A binder for this site on UPF0434 protein CMM24_07840 has to fit a surface made mostly of loops, where nonpolar and charged groups lie side by side. Leucines, a valine and a phenylalanine offer surface to bury, but among them are lysines, acids, serines and backbone groups that are costly to strip of water unless they find a new partner.

Target sequence: MPDTNDKSFSKPSDKASNSEQSVVDPKLLDILVCPLSKTPLVYDKKANELISKSAGLAFPIRNGVPILLVDEARQLDEFK

Starting antibody Fv: VH: QVQLQESGPGLVKPSQTLSLTCSFSGFSLDDDTVEVGWIRQPSGKGLEWLAYINYLDITFYNPSLKSRLTISKDTSKNQVSLKITSVTAADTAVYFCARLVRRVAGYWGQGTLVTVSS VL: DIQMTQSTSSLSASVGDRVTITCRASQRIYKFLAWYQQKPGKAVKLLIYYASRLASGVPSRFSGSGSGTDYTLTISSLQQEDFATYFCQQYLSTSMTFGQGTKLEIK

Predicted complex (target, then binder):
């Protein structure tokens, strides 16, 4: 198959490109856990963050790379 | 109304196993934001975390006591239990259970005194 | 383990006073700090979480502040029911620890 070119290019790649630069590989999401609670993380697509509900933290994703460091995490605003 | 109540033996002889039960109502351990844990306080002294357990049965133990502690839950009975093996007089304390959200104890039981004495 | 130090074991104060209780961590805890109130015969009560956020039902005279290793609990106008022992707790690590407590007594 001619490889690279037409895949992204004959399809509506533009309408997905902005969001895909920020999106974590889905296979990675299946194995990631919160470093504090050791529970699964929930991907928040709107905020482009990985949520630890048990720890009350939102971990950033930068250039498709999860940053699972507590000092980089945002504390969730609601205490449920 | 969240409520927690501890039950324990009152008196335990040295070298025996201390068993505690926390019975609770008003919440479920199936909630992925909730944990239940145990804290103790020797008379006139500070608070010490012992252990906690979450909805996936993931357990966390105070590392200085880990070899002696076992926490478990029975979700159908709304109970969490703690065992402490090989007790000594240093284990004499009031024992509290608490409901944690994001590892912060928003609700505590009233505590139960356990005395280790020959 | 992260050690939490409340250097003052007891304070005396009068109703209406502004009271500050301090807590120091052995390392940075990034505001993962809670304050609790303990009275004899009553369940322990959560006052503050995330260093400065007021727990539900806690009077607004209570406030918390701090960052890094140094944290404070402030009671802006002390009431009779505020005489109690106050504990800080770090929850950054899975091995959570408490300060030794500060007992607030009537002057």
């Amino acid at each position: 198959m001619p490889d690279t070119n037409d895949k992204s290019f004959s399809k509506p790649s533009d309408k997905a490109s902005n969001s895909e630069q920020s999106v974590v590989d889905p296979k990675l999401l299946d194995i990631l856990v919160c470093p504090l609670s050791k529970t699964p993380l929930v991907y928040d697509k709107k905020a482009n963050e990985l949520i630890s509900k048990s720890a009350g933290l939102a971990f950033p994703i930068r250039n498709g790379v999860p940053i699972l460091l507590v000092d980089e995490a945002r504390q969730l605003d609601e205490f449920k | 109304q969240v409520q927690l109540q501890e039950s324990g033996p009152g008196l335990v002889k040295p070298s025996q196993t201390l068993s505690l039960t926390c019975s609770f109502s008003g919440f479920s351990l199936d909630d992925d934001t909730v944990e239940v844990g145990w804290i103790r306080q020797p008379s006139g002294k500070g608070l010490e975390w012992l252990a906690y357990i979450n909805y996936l049965d993931i357990t966390f133990y105070n590392p200085s006591l880990k070899s002696r502690l076992t926490i478990s839950k029975d979700t159908s009975k709304n109970q969490v239990s703690l065992k402490i093996t090989s007790v000594t007089a240093a284990d004499t304390a009031v024992y509290f259970c608490a409901r944690l959200v994001r590892r912060v104890a928003g609700y505590w039981g009233q505590g139960t005194l356990v005395t280790v004495s020959s | 383990d992260i050690q939490m130090t409340q250097s003052t074991s007891s304070l005396s104060a009068s109703v209406g006073d502004r009271v500050t209780i301090t807590c120091r961590a052995s390392q940075r805890i990034y505001k993962f700090l809670a304050w609790y109130q303990q009275k004899p015969g009553k369940a322990v009560k959560l006052l503050i979480y995330y260093a400065s956020r007021l727990a539900s039902g806690v009077p607004s005279r209570f406030s918390g502040s701090g960052s890094g290793t140094d944290y404070t609990l402030t009671i802006s106008s002390l009431q009779q029911e505020d005489f109690a022992t106050y504990f800080c707790q770090q929850y950054l690590s899975t091995s959570m620890t408490f300060g030794q407590g500060t007992k607030l007594e009537i002057k």

Binder residues are marked VH or VL and numbered sequentially along each chain; unmarked residues belong to the target. Each trial mutates the working design, meaning the best so far. All structures and binding effects here are computed estimates that still need testing by experiment.

## Trial 1: VH R103→Y

VH R103, in CDR-H3, rests against target L36. With tyrosine installed, the Fv is predicted to be an inferior binder. The mutant complex cannot be modelled with confidence, so there are no new contacts to interpret. A rigid ring may fit poorly where a flexible arginine lies.

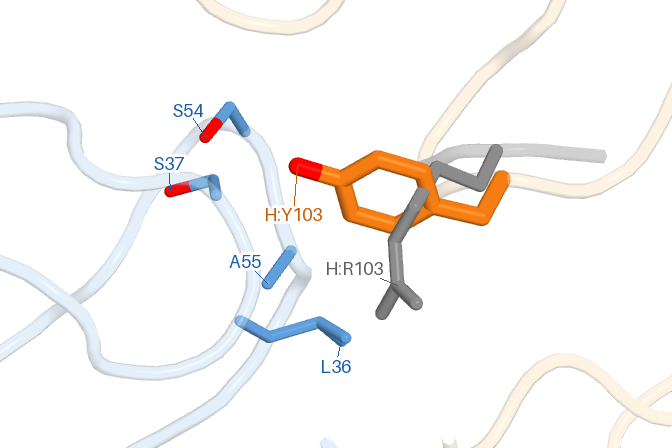
VH R103→Y, with the old side chain gray, the new one orange, and target L36, S37, S54 and A55 blue. In every panel, a dashed line is a polar contact in that particular model; the discussion ignores those that don't recur across predictions.

## Trial 2: VH T33→V

VH T33, in CDR-H1, touches target K53, and valine swaps its hydroxyl for a methyl. Computationally, the mutant binds comparably to the working design. Valine makes the same contact, which suggests that the hydroxyl contributes little here. Threonine stays.

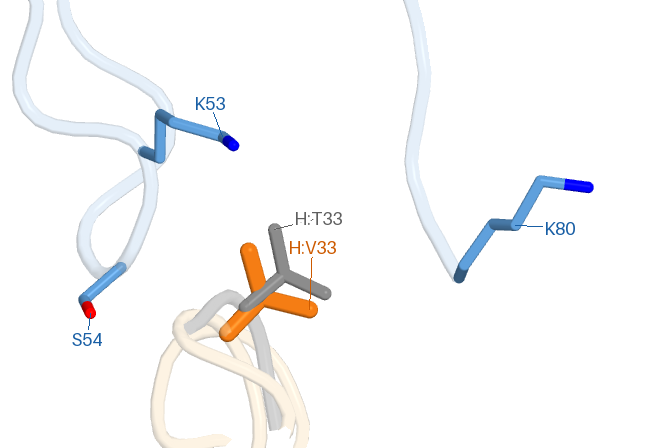
VH T33→V with target K53, S54 and K80.

## Trial 3: VH D32→E

VH D32, in CDR-H1, lies against target K53, forms a salt bridge with it, and makes a backbone hydrogen bond to S54. Glutamate versus the working design: equivalent predicted binding. The longer acid keeps both interactions with K53 but drops the bond to S54, apparently at little cost. The mutation is not adopted.

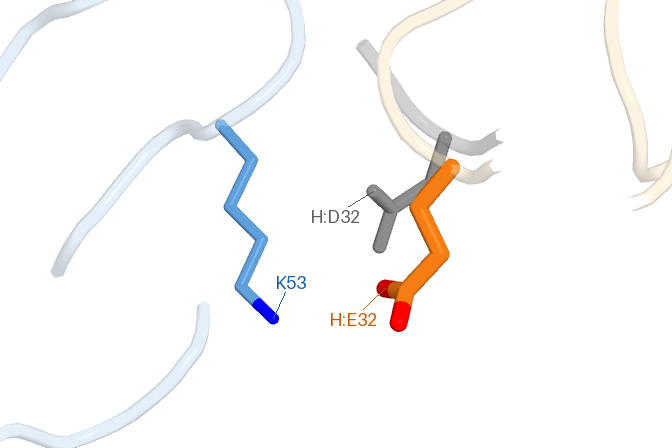
VH D32→E beside target K53.

## Trial 4: VL Y50→S

The ring of VL Y50, in CDR-L2, leans on target Q75. Relative to the working design, serine makes the modelled interaction neither stronger nor weaker. It hydrogen-bonds to Q75, VL F32 also reaches that residue, and VH R99 bonds to the K80 backbone, while VL R53 loses its bond to the L76 backbone. These changes seem to cancel, and tyrosine stays.

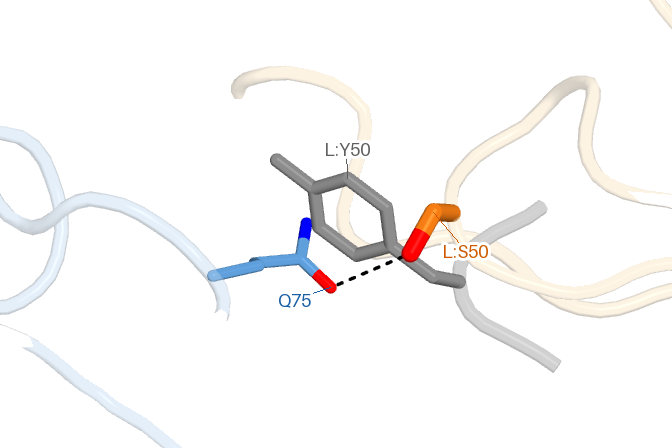
VL Y50→S beside target Q75.

## Trial 5: VL Y49→N

VL Y49 is a framework residue in contact with target F79. With asparagine there, predicted association is on par with the working design, which is retained. The smaller residue has no lasting contact with the target. The loss may be tolerable because VH V101, VH V104 and VL L46 also cover F79.

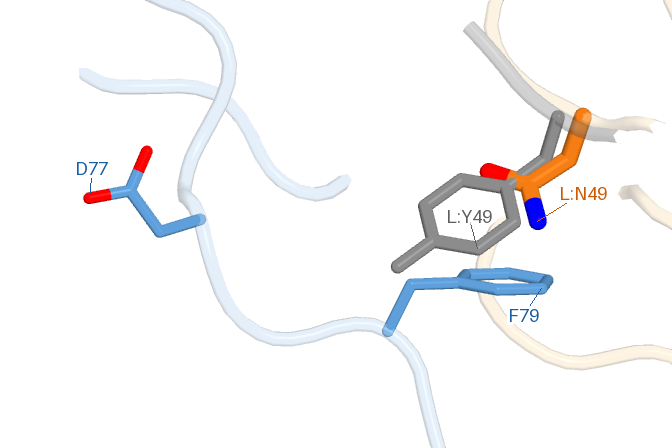
VL Y49→N with target D77 and F79.

## Trial 6: VH G106→A

VH G106, in CDR-H3, makes no consistent target contact. Computed affinity following the change to alanine turns out higher, and the mutant becomes the working design.

Alanine has no consistent contact either, but its neighbours shift. VH R102 gains a hydrogen bond to the L76 backbone and contact with F79, while VH R103 trades packing against L36 for A55. Alanine allows fewer backbone conformations than glycine, so it may settle the loop into a shape that suits the target.

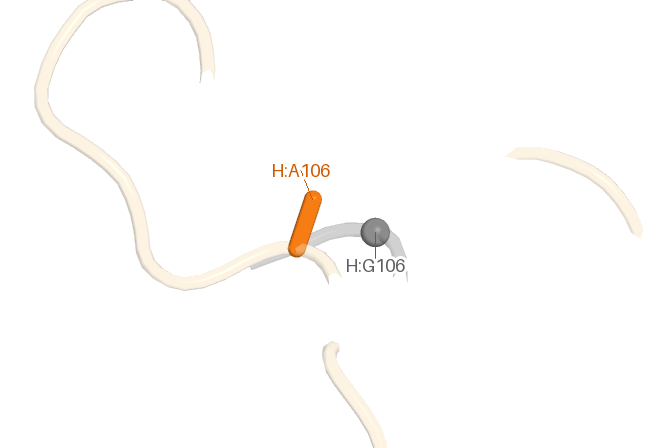
VH G106→A, with no target residue near enough to draw.

## Trial 7: VH V101→N

VH V101, in CDR-H3, sits against the ring of target F79. With asparagine installed, the Fv is expected to be a poorer binder, so valine stays. Asparagine touches both F79 and K80 and adds a hydrogen bond to the K80 backbone. That bond probably does not repay the cost of placing a polar amide where a nonpolar side chain meets the ring.

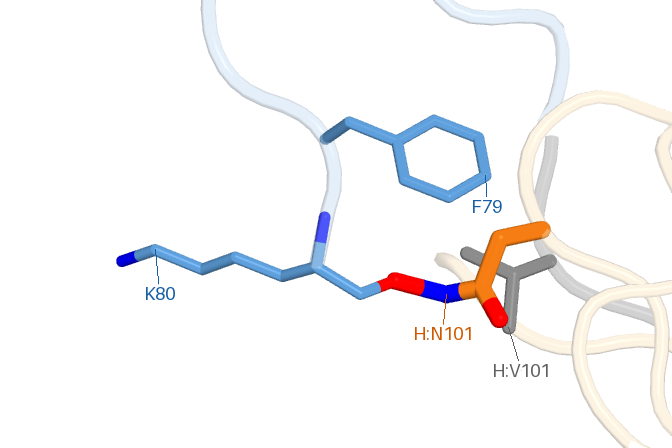
VH V101→N with target F79 and K80.

## Trial 8: VH D32→Y

VH D32 holds target K53 through packing and a salt bridge. Computationally, the tyrosine mutant binds unfavorably compared with the working design and is dropped. The ring touches K53 but cannot pair with its charge. VH T33 also loses K53, and VH R103 loses a hydrogen bond to the L36 backbone, though VL R53 gains a salt bridge to D77. Since glutamate is tolerated, the missing charge or the ring's bulk is a plausible cause.

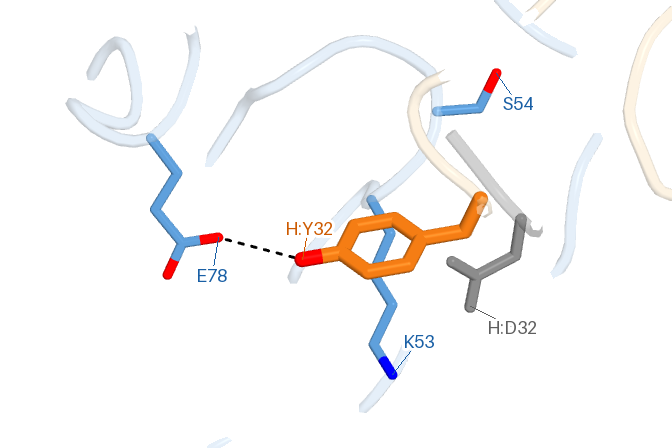
VH D32→Y with target K53, S54 and E78.

## Trial 9: VH R102→Q

VH R102, in CDR-H3, lies across target A55, G56, L76 and F79. It shares a backbone-to-backbone hydrogen bond with S54 and also bonds to the L76 backbone. Relative to the working design, glutamine makes the predicted interaction much stronger, and it is carried forward.

Glutamine keeps A55, G56 and F79 while hydrogen-bonding to Q75 and the E78 backbone. Elsewhere, VH E35 gains a bond to S54, and K53 loses both its salt bridge with VH D32 and its contact with VH T33. A shorter, neutral amide may satisfy these polar groups without the expense of partly burying a charge.

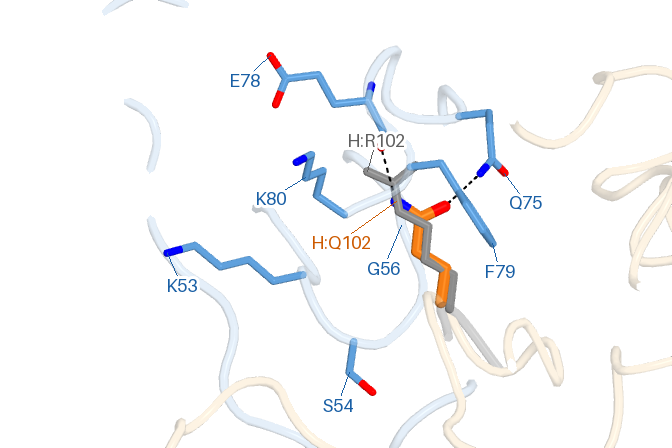
VH R102→Q among target K53, S54, G56, Q75, E78, F79 and K80.

## Trial 10: VH A106→L

In the new working design, VH A106 touches target F79. For the Fv carrying leucine, modelled association is strongly disfavored, and alanine stays. Leucine gives up F79 and only grazes K80. VH V101 loses K80 and VH Q102 loses its bond to the E78 backbone, although the K53 salt bridge returns. There seems to be room for a methyl here, while a larger group disturbs the loop.

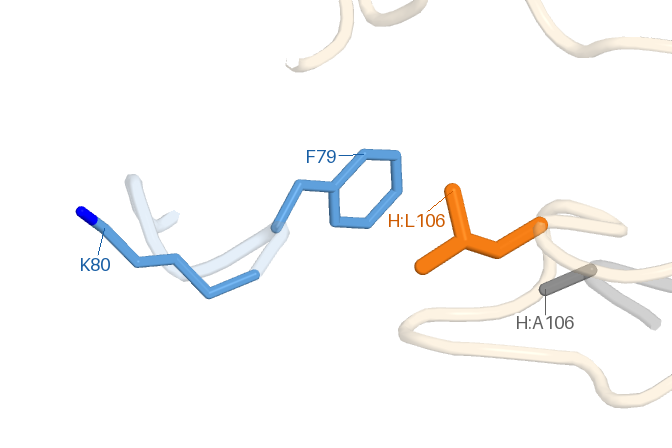
VH A106→L with target F79 and K80.

## Trial 11: VH V101→W

VH V101 now contacts both F79 and K80 of the target. Predicted affinity following the change to tryptophan turns out far lower. The indole meets E78 instead, VH Q102 and VL L46 both lose F79, and VH Q102 loses its bond to the E78 backbone. The bulk probably disrupts the fit around F79. Taken with the asparagine result, this points to a small nonpolar side chain, and valine stays.

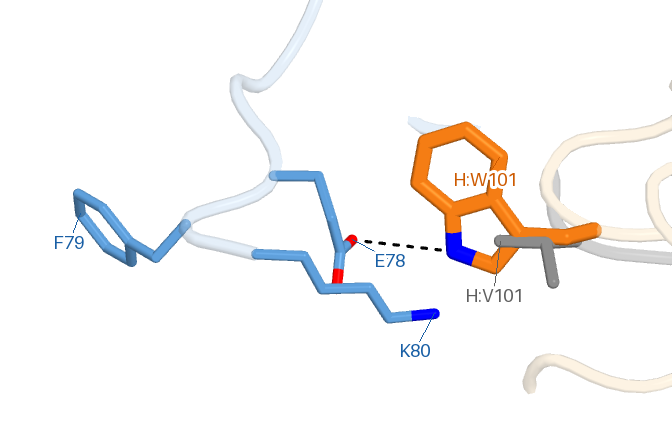
VH V101→W with target E78, F79 and K80.

## Trial 12: VH Y55→R

VH Y55, in CDR-H2, rests on target T39. With arginine installed, the Fv is predicted to be a far inferior binder, and the mutation is discarded. No reliable bound structure emerges, so the cause is uncertain. Losing the ring and adding positive charge to a site that already bears lysines could both contribute.

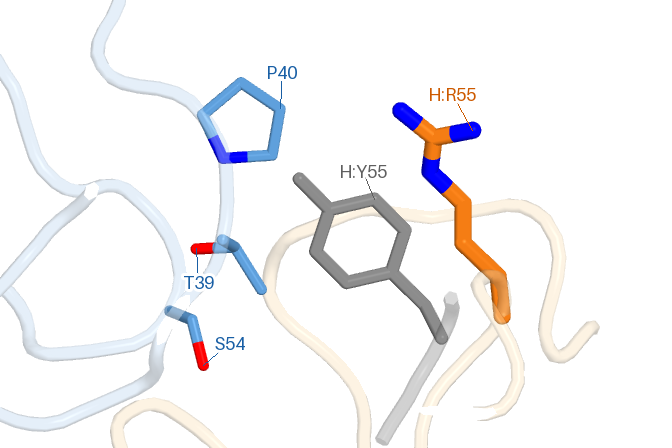
VH Y55→R with target T39, P40 and S54.

## Trial 13: VL T94→W

VL T94, in CDR-L3, only brushes target L36 at this stage. Computationally, the tryptophan mutant binds less favorably than the working design, so threonine stays. The large ring makes no better contact with L36. Among scattered changes, contacts with K53 return, while VH E35 loses its bond to S54 and VL Y30 loses V70. The extra bulk may shift the interface without adding useful packing of its own.

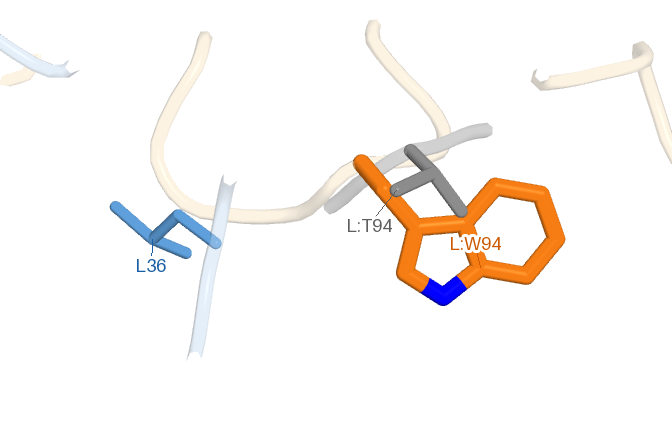
VL T94→W beside target L36.

## Trial 14: VH R103→S

VH R103 stretches over target L36, S37 and A55. Serine versus the working design: weaker predicted binding. Serine hydrogen-bonds to the S54 backbone but gives up the arginine's packing, and VH L56 loses T39. A long side chain spanning both target loops appears to be worth more than these local bonds, so arginine stays.

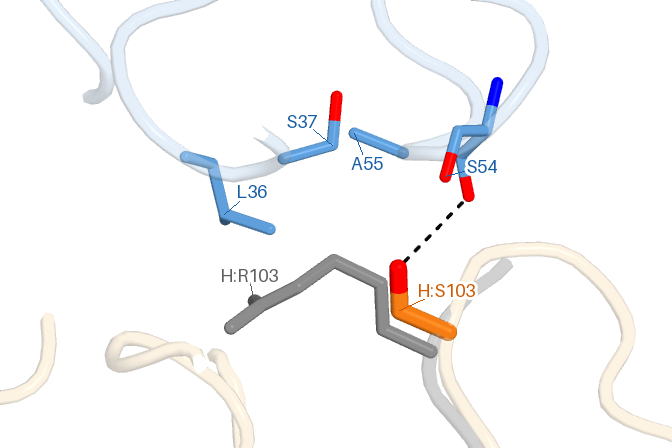
VH R103→S with target L36, S37, S54 and A55.

## Trial 15: VH T33→V

VH T33 has no persistent target contact in the present working design. Relative to that design, valine makes the computed interaction stronger, and it is carried forward.

Valine packs against K53, the VH D32 salt bridge returns, VH Y55 reaches S54, and VH R103 regains its bond to the L36 backbone. The same mutation is neutral in trial 2, where threonine already touches K53. Its benefit here probably comes from restoring contacts lost with VH R102→Q.

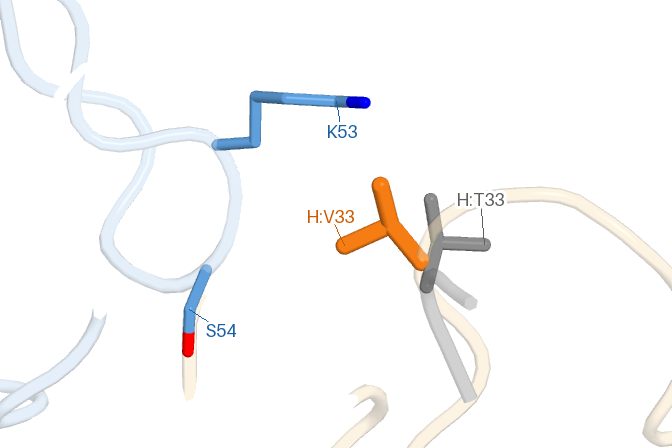
VH T33→V with target K53 and S54.

## Trial 16: VH Q102→R

VH Q102 contacts target A55, G56 and F79 and hydrogen-bonds to Q75 and the E78 backbone. With arginine back in place, predicted association is disfavored relative to the working design, so glutamine stays.

Arginine keeps all these contacts and adds bonds to the G56 and L76 backbones, so its own contacts do not explain the result. However, VH Y55 loses S54, VL L92 loses L36, and VH R103 loses its bond to the L36 backbone. Those losses and the cost of burying a charge may outweigh the extra bonds.

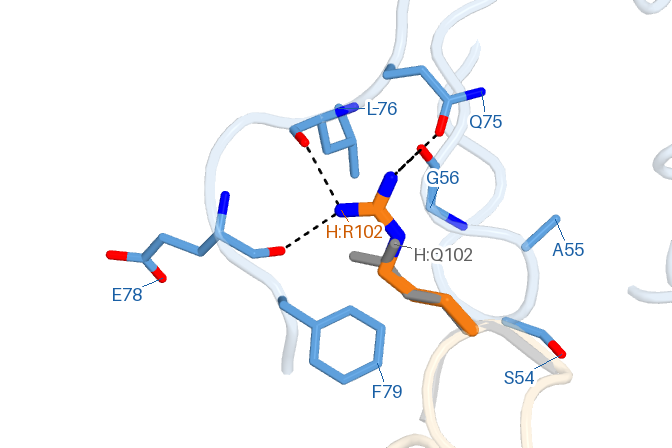
VH Q102→R among target S54, A55, G56, Q75, L76, E78 and F79.

## Trial 17: VH Y55→T

VH Y55 now spans target T39 and S54. Modelled affinity following the change to threonine turns out lower, and tyrosine stays. Threonine holds no regular target contact. Although VH I58 gains K38, the K53 salt bridge goes, as do the hydrogen bonds from VH E35 to S54 and from VH R103 to the L36 backbone. The ring likely supports these polar contacts as well as providing its own packing.

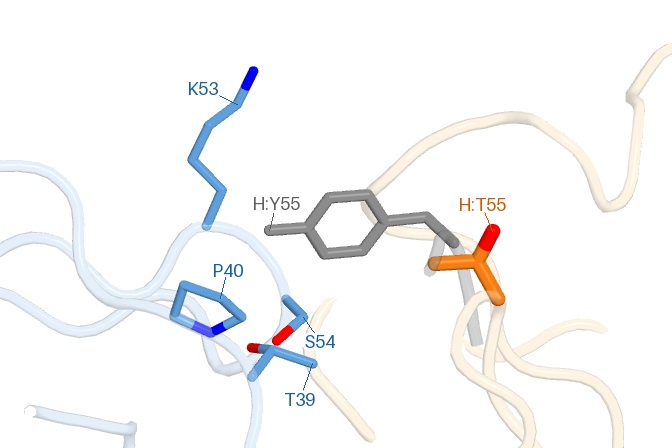
VH Y55→T with target T39, P40, K53 and S54.

## Trial 18: VH R103→W

VH R103 lies along target L36, S37, S54 and A55 and hydrogen-bonds to the L36 backbone. With tryptophan installed, the Fv is expected to be a much poorer binder, and arginine stays. As with tyrosine, the bound arrangement is too uncertain to read. The results for both rings and for serine suggest that this position needs reach and flexibility, and possibly the charge too.

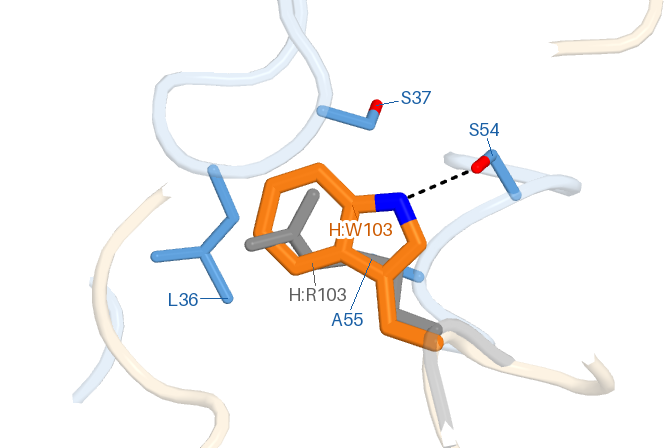
VH R103→W with target L36, S37, S54 and A55.

## The resulting design

The best design carries VH T33→V, VH R102→Q and VH G106→A. It is predicted to bind far better than the starting Fv, and its interface is modelled with confidence.

Final sequence: VH: QVQLQESGPGLVKPSQTLSLTCSFSGFSLDDDVVEVGWIRQPSGKGLEWLAYINYLDITFYNPSLKSRLTISKDTSKNQVSLKITSVTAADTAVYFCARLVQRVAAYWGQGTLVTVSS VL: DIQMTQSTSSLSASVGDRVTITCRASQRIYKFLAWYQQKPGKAVKLLIYYASRLASGVPSRFSGSGSGTDYTLTISSLQQEDFATYFCQQYLSTSMTFGQGTKLEIK

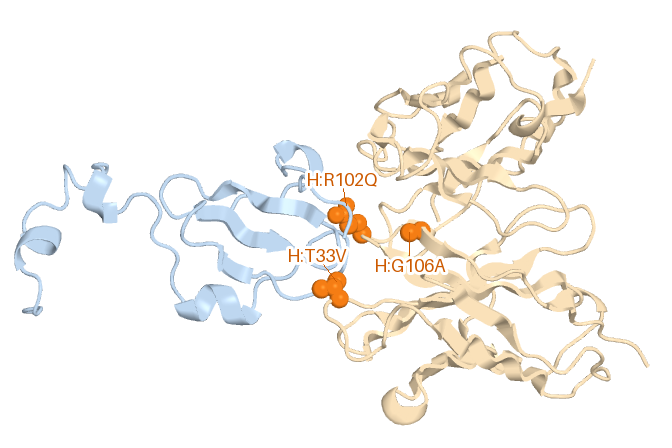
The whole final complex, with the target pale blue, the binder pale orange, and side chains that differ from the start as orange spheres.

The predictions favor a CDR-H3 that fits closely around target F79, with small nonpolar side chains at VH V101 and VH A106. VH V104, VL L46 and VL Y49 complete that cover, though the last can be replaced by asparagine without evident cost. Neutral VH Q102 is preferred to arginine for bonding to Q75 and the E78 backbone, whereas long, flexible VH R103 is preferred for spanning the loops that carry L36 and S54.

Around this core, the predictions favor an acid at VH 32 and, alongside the CDR-H3 mutations, valine at VH 33, both facing K53. They also favor the ring of VH Y55 against T39 and S54. VL Y30, VL F32 and VL L92 together cover the nonpolar L36, L57 and V70, but no trial tests them.

The changes to avoid, on these predictions, are added bulk at VH 101, VH 106 or VL 94, a polar amide at VH 101, tyrosine at VH 32, arginine at VH 102, a ring or a short side chain at VH 103, and removal of the ring at VH 55. Extra hydrogen bonds alone do not secure better computed binding at this site, which seems to reward side chains whose size and polarity leave the neighbouring contacts intact.